Interviewer: The target is an HTH merR-type domain-containing protein from Actinomycetes: MVAMLRIGELATYVGVTTRTVRFYHQQGLLDEPQRNTTGYRLYDGEAVLRLSRVVALASAGVPLARVHELLDASQE

The starting nanobody, numbered sequentially along its chain: QVQLQESGGGLVQPGGSLRLSCAASGRIDDRHSASWFRQAPGKEREFVATAIWIFGMTFYADSVQGRFTVSRDNAKNTVYLQMNSLKPEDTAVYYCAIGPVNSPDPADRYWGQGTQVTVSS

Folding the sequences together gives this model.
């Protein structure tokens, strides 16, 4: 991660849509990010990593309720 | 395009062990995840375990935590489910599913035909 990303750039970088990013926010799966002075969300490298993990778990077929639990704990 | 074949199922006594294999016809790398599901007669298919290699993460359903382990052998292009301390409740058809880590679209996930595991005296 080199720069802070807007939601569209985050979505493109991870390979999902902005609708998907907003959906995961609604589900409580993403932390609320910093905002710039005009109010736009700015995502850093930790946000990219977390979204990538959420997408990977969902892509693996893990139920979303279970994804929520797994993201708050370490698993082997 | 990628085809998956499960094997290693069978009849085993309670407390026994089995290792299921999921052989893939196409190349599988760290940008794929591998999941195991199972379905008992009259029940909905349930999540068992997953491995997400690029992040070094594995996750297990509570009912199998500590008893089952997902692994792979890259040389054989094969994913495994080691099942220990088997119980009658583990009786089901087991399916492997493999797909790209960055696609939540179910159509991008490949499924095997399933292998029967029966845990009975």
């Amino acid at each position: 991660m080199v720069a802070m990303l807007r939601i569209g750039e985050l979505a493109t970088y991870v390979g999902v849509t902005t609708r998907t990013v907003r959906f995961y926010h609604q589900q409580g799966l993403l932390d609320e990010p910093q905002r710039n002075t005009t109010g736009y969300r700015l995502y850093d490298g930790e946000a990219v990593l977390r979204l990538s993990r959420v997408v990977a778990l969902a892509s693996a077929g893990v139920p979303l309720a279970r994804v929520h639990e797994l993201l708050d704990a370490s698993q082997e | 395009q990628v085809q998956l074949q499960e094997s290693g199922g069978g009849l085993v006594q309670p407390g026994g062990s089995l290792r299921l294999s999921c052989a893939a016809s196409g190349r599988i790398d760290d940008r794929h995840s591998a999941s195991w599901f199972r379905q008992a007669p009259g029940k909905e298919r349930e999540f068992v375990a997953t491995a997400i290699w690029i992040f070094g993460m594995t996750f297990y359903a509570d009912s199998v935590q500590g008893r089952f382990t997902v692994s792979r052998d890259n040389a054989k292009n094969t994913v495994y489910l080691q099942m220990n301390s088997l119980k009658p409740e583990d009786t089901a058809v087991y399916y492997c599913a493999i797909g790209p880590v960055n696609s939540p679209d179910p159509a991008d996930r490949y499924w095997g035909q399933g292998t029967q595991v029966t845990v009975s005296s």

Designer: All structures and binding effects here are computed, not measured.

Interviewer: Take nanobody mutant A34S/N102T/D105N. In CDR3, N102 grazes target V14, G15, V55 and S59; the others make no lasting contact. Is it predicted to bind more strongly, more weakly or the same?

Designer: About the same, so the starting design remains the baseline. T102 still only grazes the target. Target S59 gains a hydrogen bond from binder P100's backbone but loses S103's, perhaps an even trade.

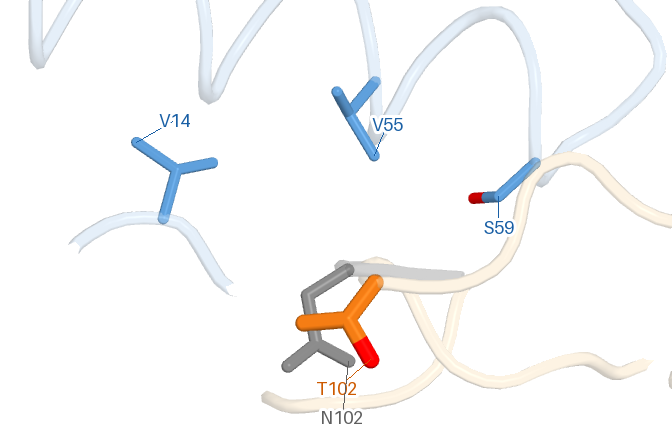
N102T near target V14, V55 and S59, with old side chains gray, new ones orange and target residues blue. The close-ups each come from a single predicted structure, whose polar contacts are dashed; only those that persist from model to model count as bonds in the text.

Interviewer: In S35R/F55I/P100V, S35 hydrogen-bonds to target A60's backbone, F55 rests against target S52, R53 and A56, and P100 brushes target S59. Is the prediction affinity-enhancing, affinity-reducing or neutral?

Designer: Affinity-reducing, with no reliable placement on the target. Arginine may be too long for serine's site, though any of the substitutions could be responsible.

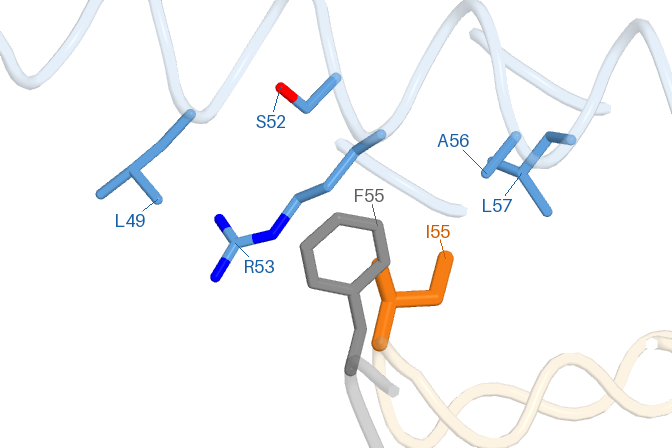
F55I near target S52, R53 and A56.

Interviewer: F59I changes a CDR2 residue lying against target L57 and L70. Better, worse or a tie in the predictions?

Designer: Better, and it becomes the baseline. I59 keeps those contacts and adds target V62, although binder M57 leaves target R53. A branched aliphatic side chain probably fits this hydrophobic patch better than a flat ring.

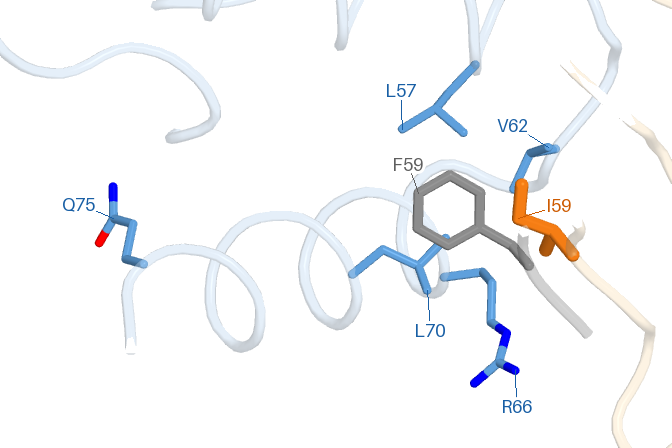
F59I near target L57, V62 and L70.

Interviewer: T50, in CDR2, sits against target A60. Does T50N make a stronger, weaker or unchanged predicted binder?

Designer: Much weaker, without a dependable binding position. A polar amide probably suits this nonpolar spot poorly.

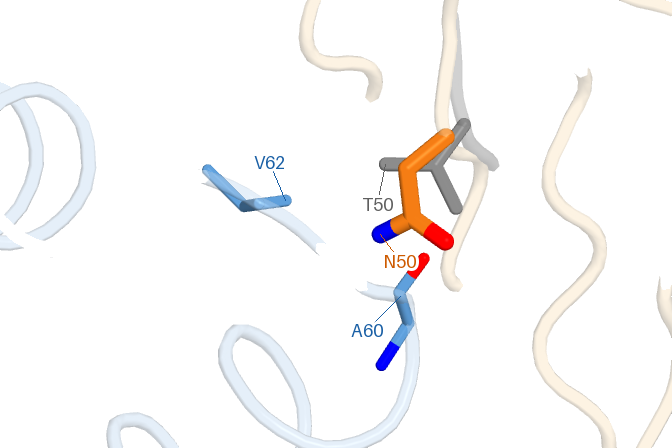
T50N laid onto the earlier pose, near target A60 and V62.

Interviewer: In S33P/R109Y, S33 skims target A60 and R109 hydrogen-bonds to target S59's backbone. How would you classify its predicted effect?

Designer: Affinity-reducing. P33 and Y109 retain those contacts, but binder I52 loses target A60, and binder S103 loses its bond to target S59. Proline may distort CDR1, though neither substitution is isolated.

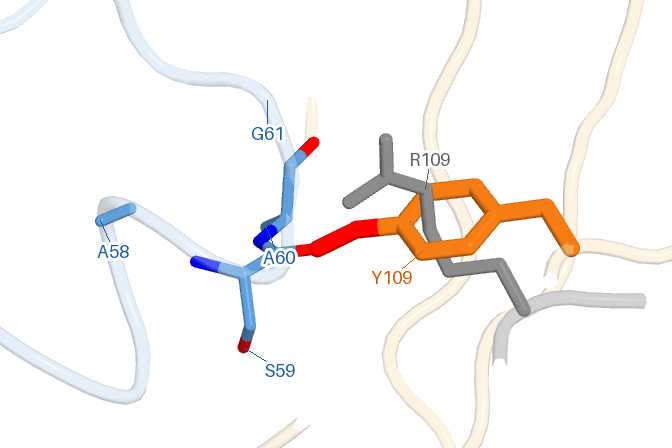
R109Y near target A58, S59, A60 and G61.

Interviewer: T50V replaces the threonine beside target A60. Which predicted tag: better, worse or tie?

Designer: A tie, so the baseline stays. V50 touches target A60 and V62, while binder I52 and I59 lose those respective contacts. Valine has threonine's shape, and the hydroxyl seems dispensable.

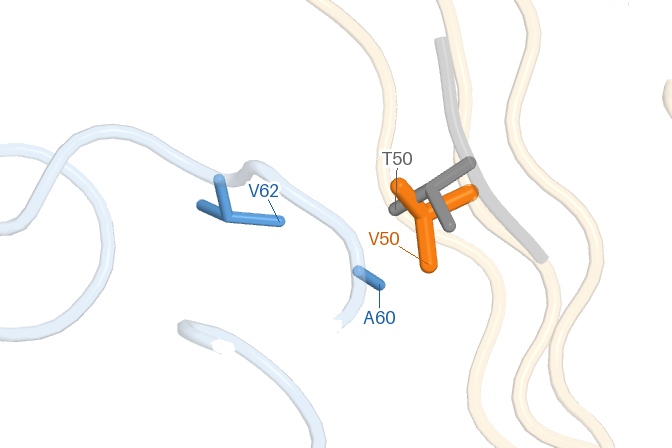
T50V near target A60 and V62.

Interviewer: And T50Y, at that same contact with target A60: stronger, weaker or no predicted change?

Designer: Far weaker, with no trustworthy pose. The ring is probably too bulky where valine fits.

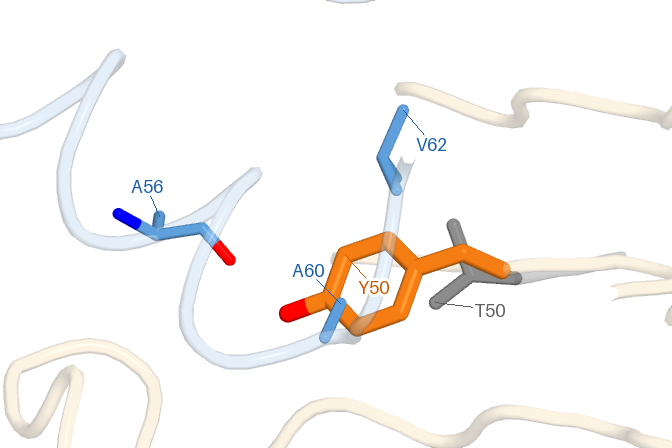
T50Y laid onto the earlier pose, near target A56, A60 and V62.

Interviewer: Consider N102V/S103P/P104F in CDR3. N102 grazes the target, S103's backbone bonds to target S59, and P104 touches target V16. Is predicted affinity enhanced, reduced or unaffected?

Designer: Reduced. F104 reaches target V55 and S59, but V102 makes no stable contact and P103 merely brushes target V14. Proline lacks a backbone NH, which may explain the lost bond.

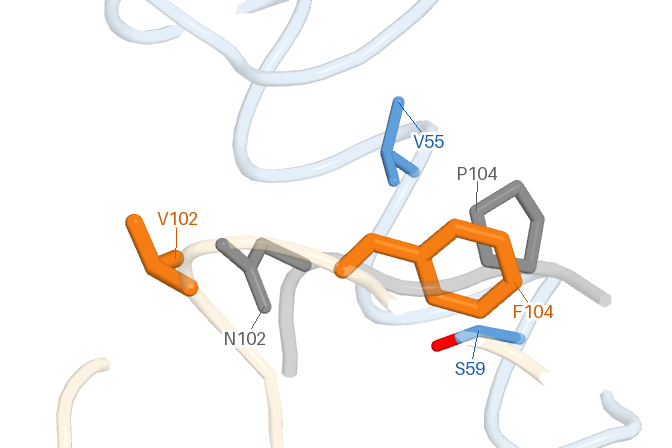
P104F and N102V near target V55 and S59, with the old binder laid onto the new pose.

Interviewer: In I52W/V101F, I52 contacts target A56, L57 and A60. V101 rests on target A56, with a hydrogen bond between their backbones. Is the forecast better, worse or tied?

Designer: Far worse, and the binder cannot be placed reliably. Together, the rings probably crowd the target helix.

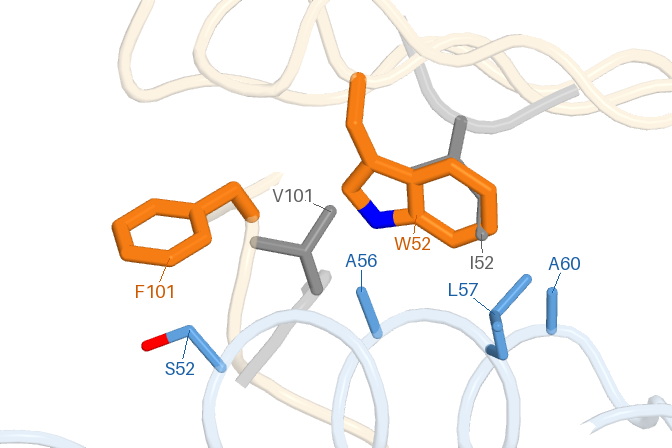
I52W and V101F near target A56, L57 and A60.

Interviewer: For F55W/P104L, F55 lies against target S52, R53 and A56, and P104 against target V16. Stronger, weaker or unchanged predicted binding?

Designer: Roughly unchanged, so neither is kept. W55 retains only target S52 and binder S103 loses its bond, while L104 meets target V55, A58 and S59. Gains and losses may cancel.

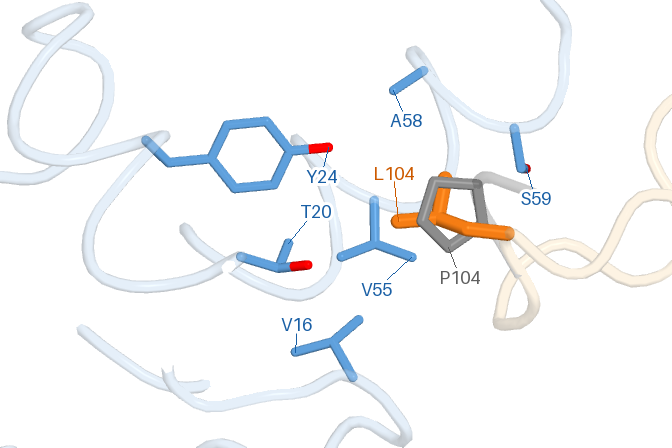
P104L near target V16, V55, A58 and S59.

Interviewer: Take R31G/I59F/V101I. R31 has no regular contact, I59 touches target L57, V62 and L70, and V101 touches and bonds to target A56. Which affinity class is predicted?

Designer: Affinity-reducing. G31 makes no lasting contact, I101's backbone bonds to target S59 instead, and F59 keeps only target L57. That fits the earlier preference for isoleucine at 59, though the other substitutions may contribute.

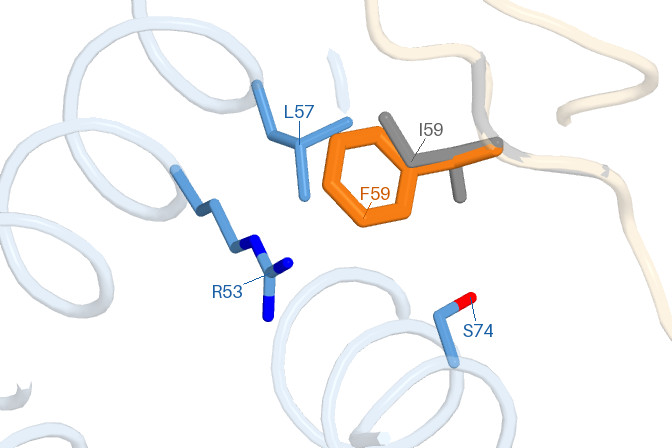
I59F near target R53 and L57, with the old binder laid onto the new pose.

Interviewer: In S33V/F55M, S33 skims target A60 and F55 covers target S52, R53 and A56. Better, worse or a predicted tie?

Designer: Better, giving a new baseline. V33 settles against target S59 and A60, M55 keeps phenylalanine's partners, and binder P104 and R109 gain target A58. Added nonpolar contact and methionine's flexibility may both help.

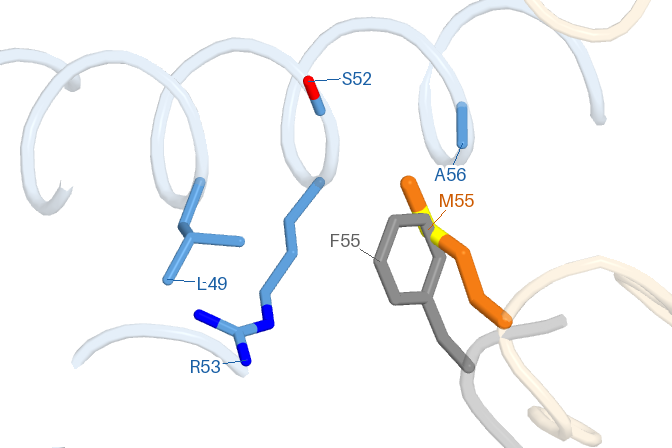
F55M near target S52, R53 and A56.

Interviewer: In S35P/T50G/R109I, S35 bonds to target A60's backbone, T50 touches that alanine, and R109 bonds to the backbone of target A58 and S59. Is predicted binding stronger, weaker or similar?

Designer: Much weaker, with no convincing pose. Side-chain hydrogen bond donors and threonine's bulk disappear together, so I cannot single out a cause.

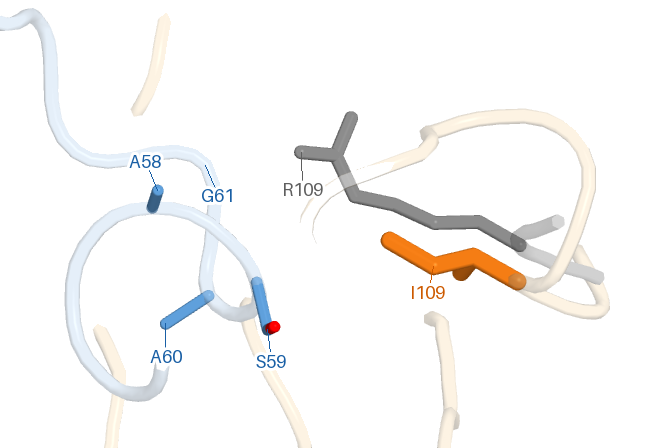
R109I near target A58, S59 and A60.

Interviewer: For I52L/V101A, I52 contacts target A56, L57 and A60, while V101 touches target A56 and bonds through its backbone to target S59. Enhancing, reducing or neutral for predicted affinity?

Designer: Enhancing, and both join the baseline. The pose shifts: L52 meets target S52, V55 and A56, A101 keeps the backbone bond, and binder T50 leaves target A60. A smaller residue and different branching may together let the loops reseat.

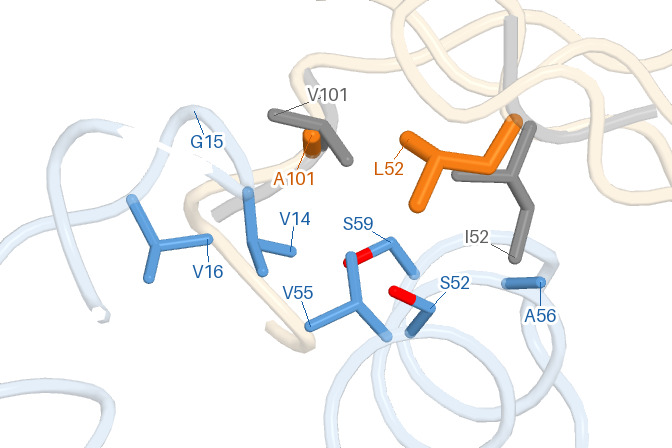
I52L and V101A near target S52, V55, A56 and S59, with the old binder laid onto the new pose.

Interviewer: Take A34S/T50I/G56D. T50 now touches target A56 and L57 and bonds to that alanine's backbone; A34 and G56 have no steady partners. How do the predictions tag it?

Designer: Better, so all are carried forward. I50 spans target A56, L57 and A60, while S34 and D56 remain without partners. Target A60's backbone bonds to binder R109 in place of S35. Hydrophobic filling by I50 is plausible, but it is not isolated.

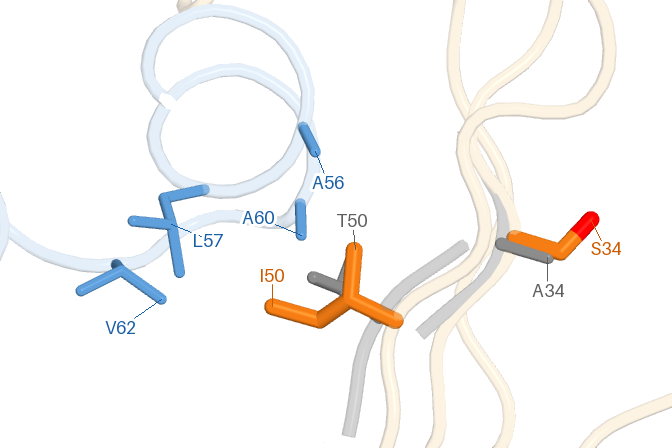
T50I and A34S, with target A56, L57, A60 and V62.

Interviewer: N102 now touches target V16 and hydrogen-bonds with target T17 and T20. Is N102G a stronger, weaker or unchanged predicted binder?

Designer: Weaker. G102 has only a backbone bond to target S59, and binder A101 loses its own. Asparagine's amide likely anchors CDR3 to the threonines in this pose.

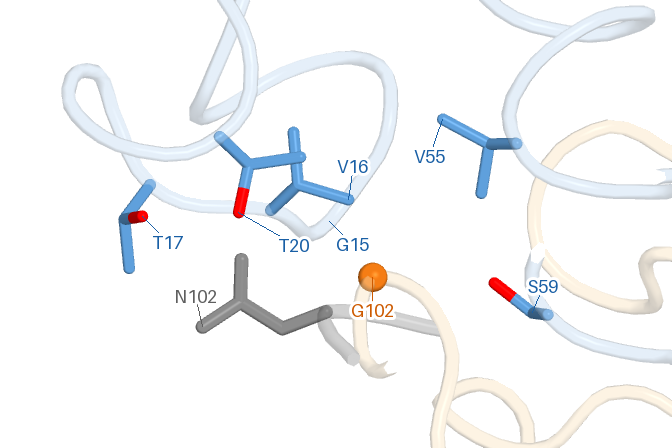
N102G near target V16, T17, T20 and S59.

Interviewer: In S35V/L52T/P104L, S35 brushes target A60, L52 contacts target S52, V55 and A56, and P104 touches target A58. What is the predicted effect on affinity?

Designer: A large reduction, with no reliable pose. Shorter, polar threonine may forfeit leucine's contacts, but the other substitutions could also matter.

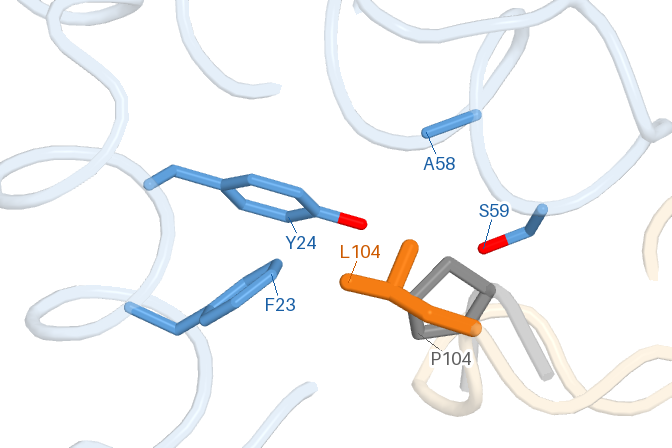
P104L laid onto the earlier pose, near target Y24, A58 and S59.

Interviewer: Which design comes out best?

Designer: The one carrying S33V/A34S/T50I/I52L/F55M/G56D/F59I/V101A, predicted to be far better than the start, with a confidently modelled interface: QVQLQESGGGLVQPGGSLRLSCAASGRIDDRHVSSWFRQAPGKEREFVAIALWIMDMTIYADSVQGRFTVSRDNAKNTVYLQMNSLKPEDTAVYYCAIGPANSPDPADRYWGQGTQVTVSS

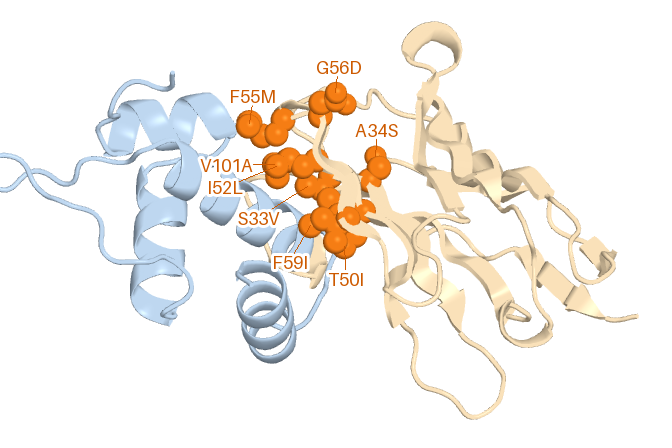
The final complex, with the target pale blue, the binder pale orange and changed side chains as orange spheres.

Interviewer: What does this target want from a binder?

Designer: The predictions favor aliphatic side chains along the target helix from S52 to A60, supplied by binder V33, I50, L52 and I59. Framework F37 and F47 extend the cover to target G61, V62 and L70, while binder M55 ends up against target Y13 and V14.

They also favor hydrogen bonds around that patch: binder N102 to target T17 and T20, R109 to the backbone of target S59 and A60, and the backbones of A101 and S103 to target S59.

On the binder, they disfavor asparagine or tyrosine at 50, phenylalanine at 59, and glycine at 102 in the final pose. Large rings at 52 and 101 and replacements for S35 also fare poorly, though only combined mutants support those warnings.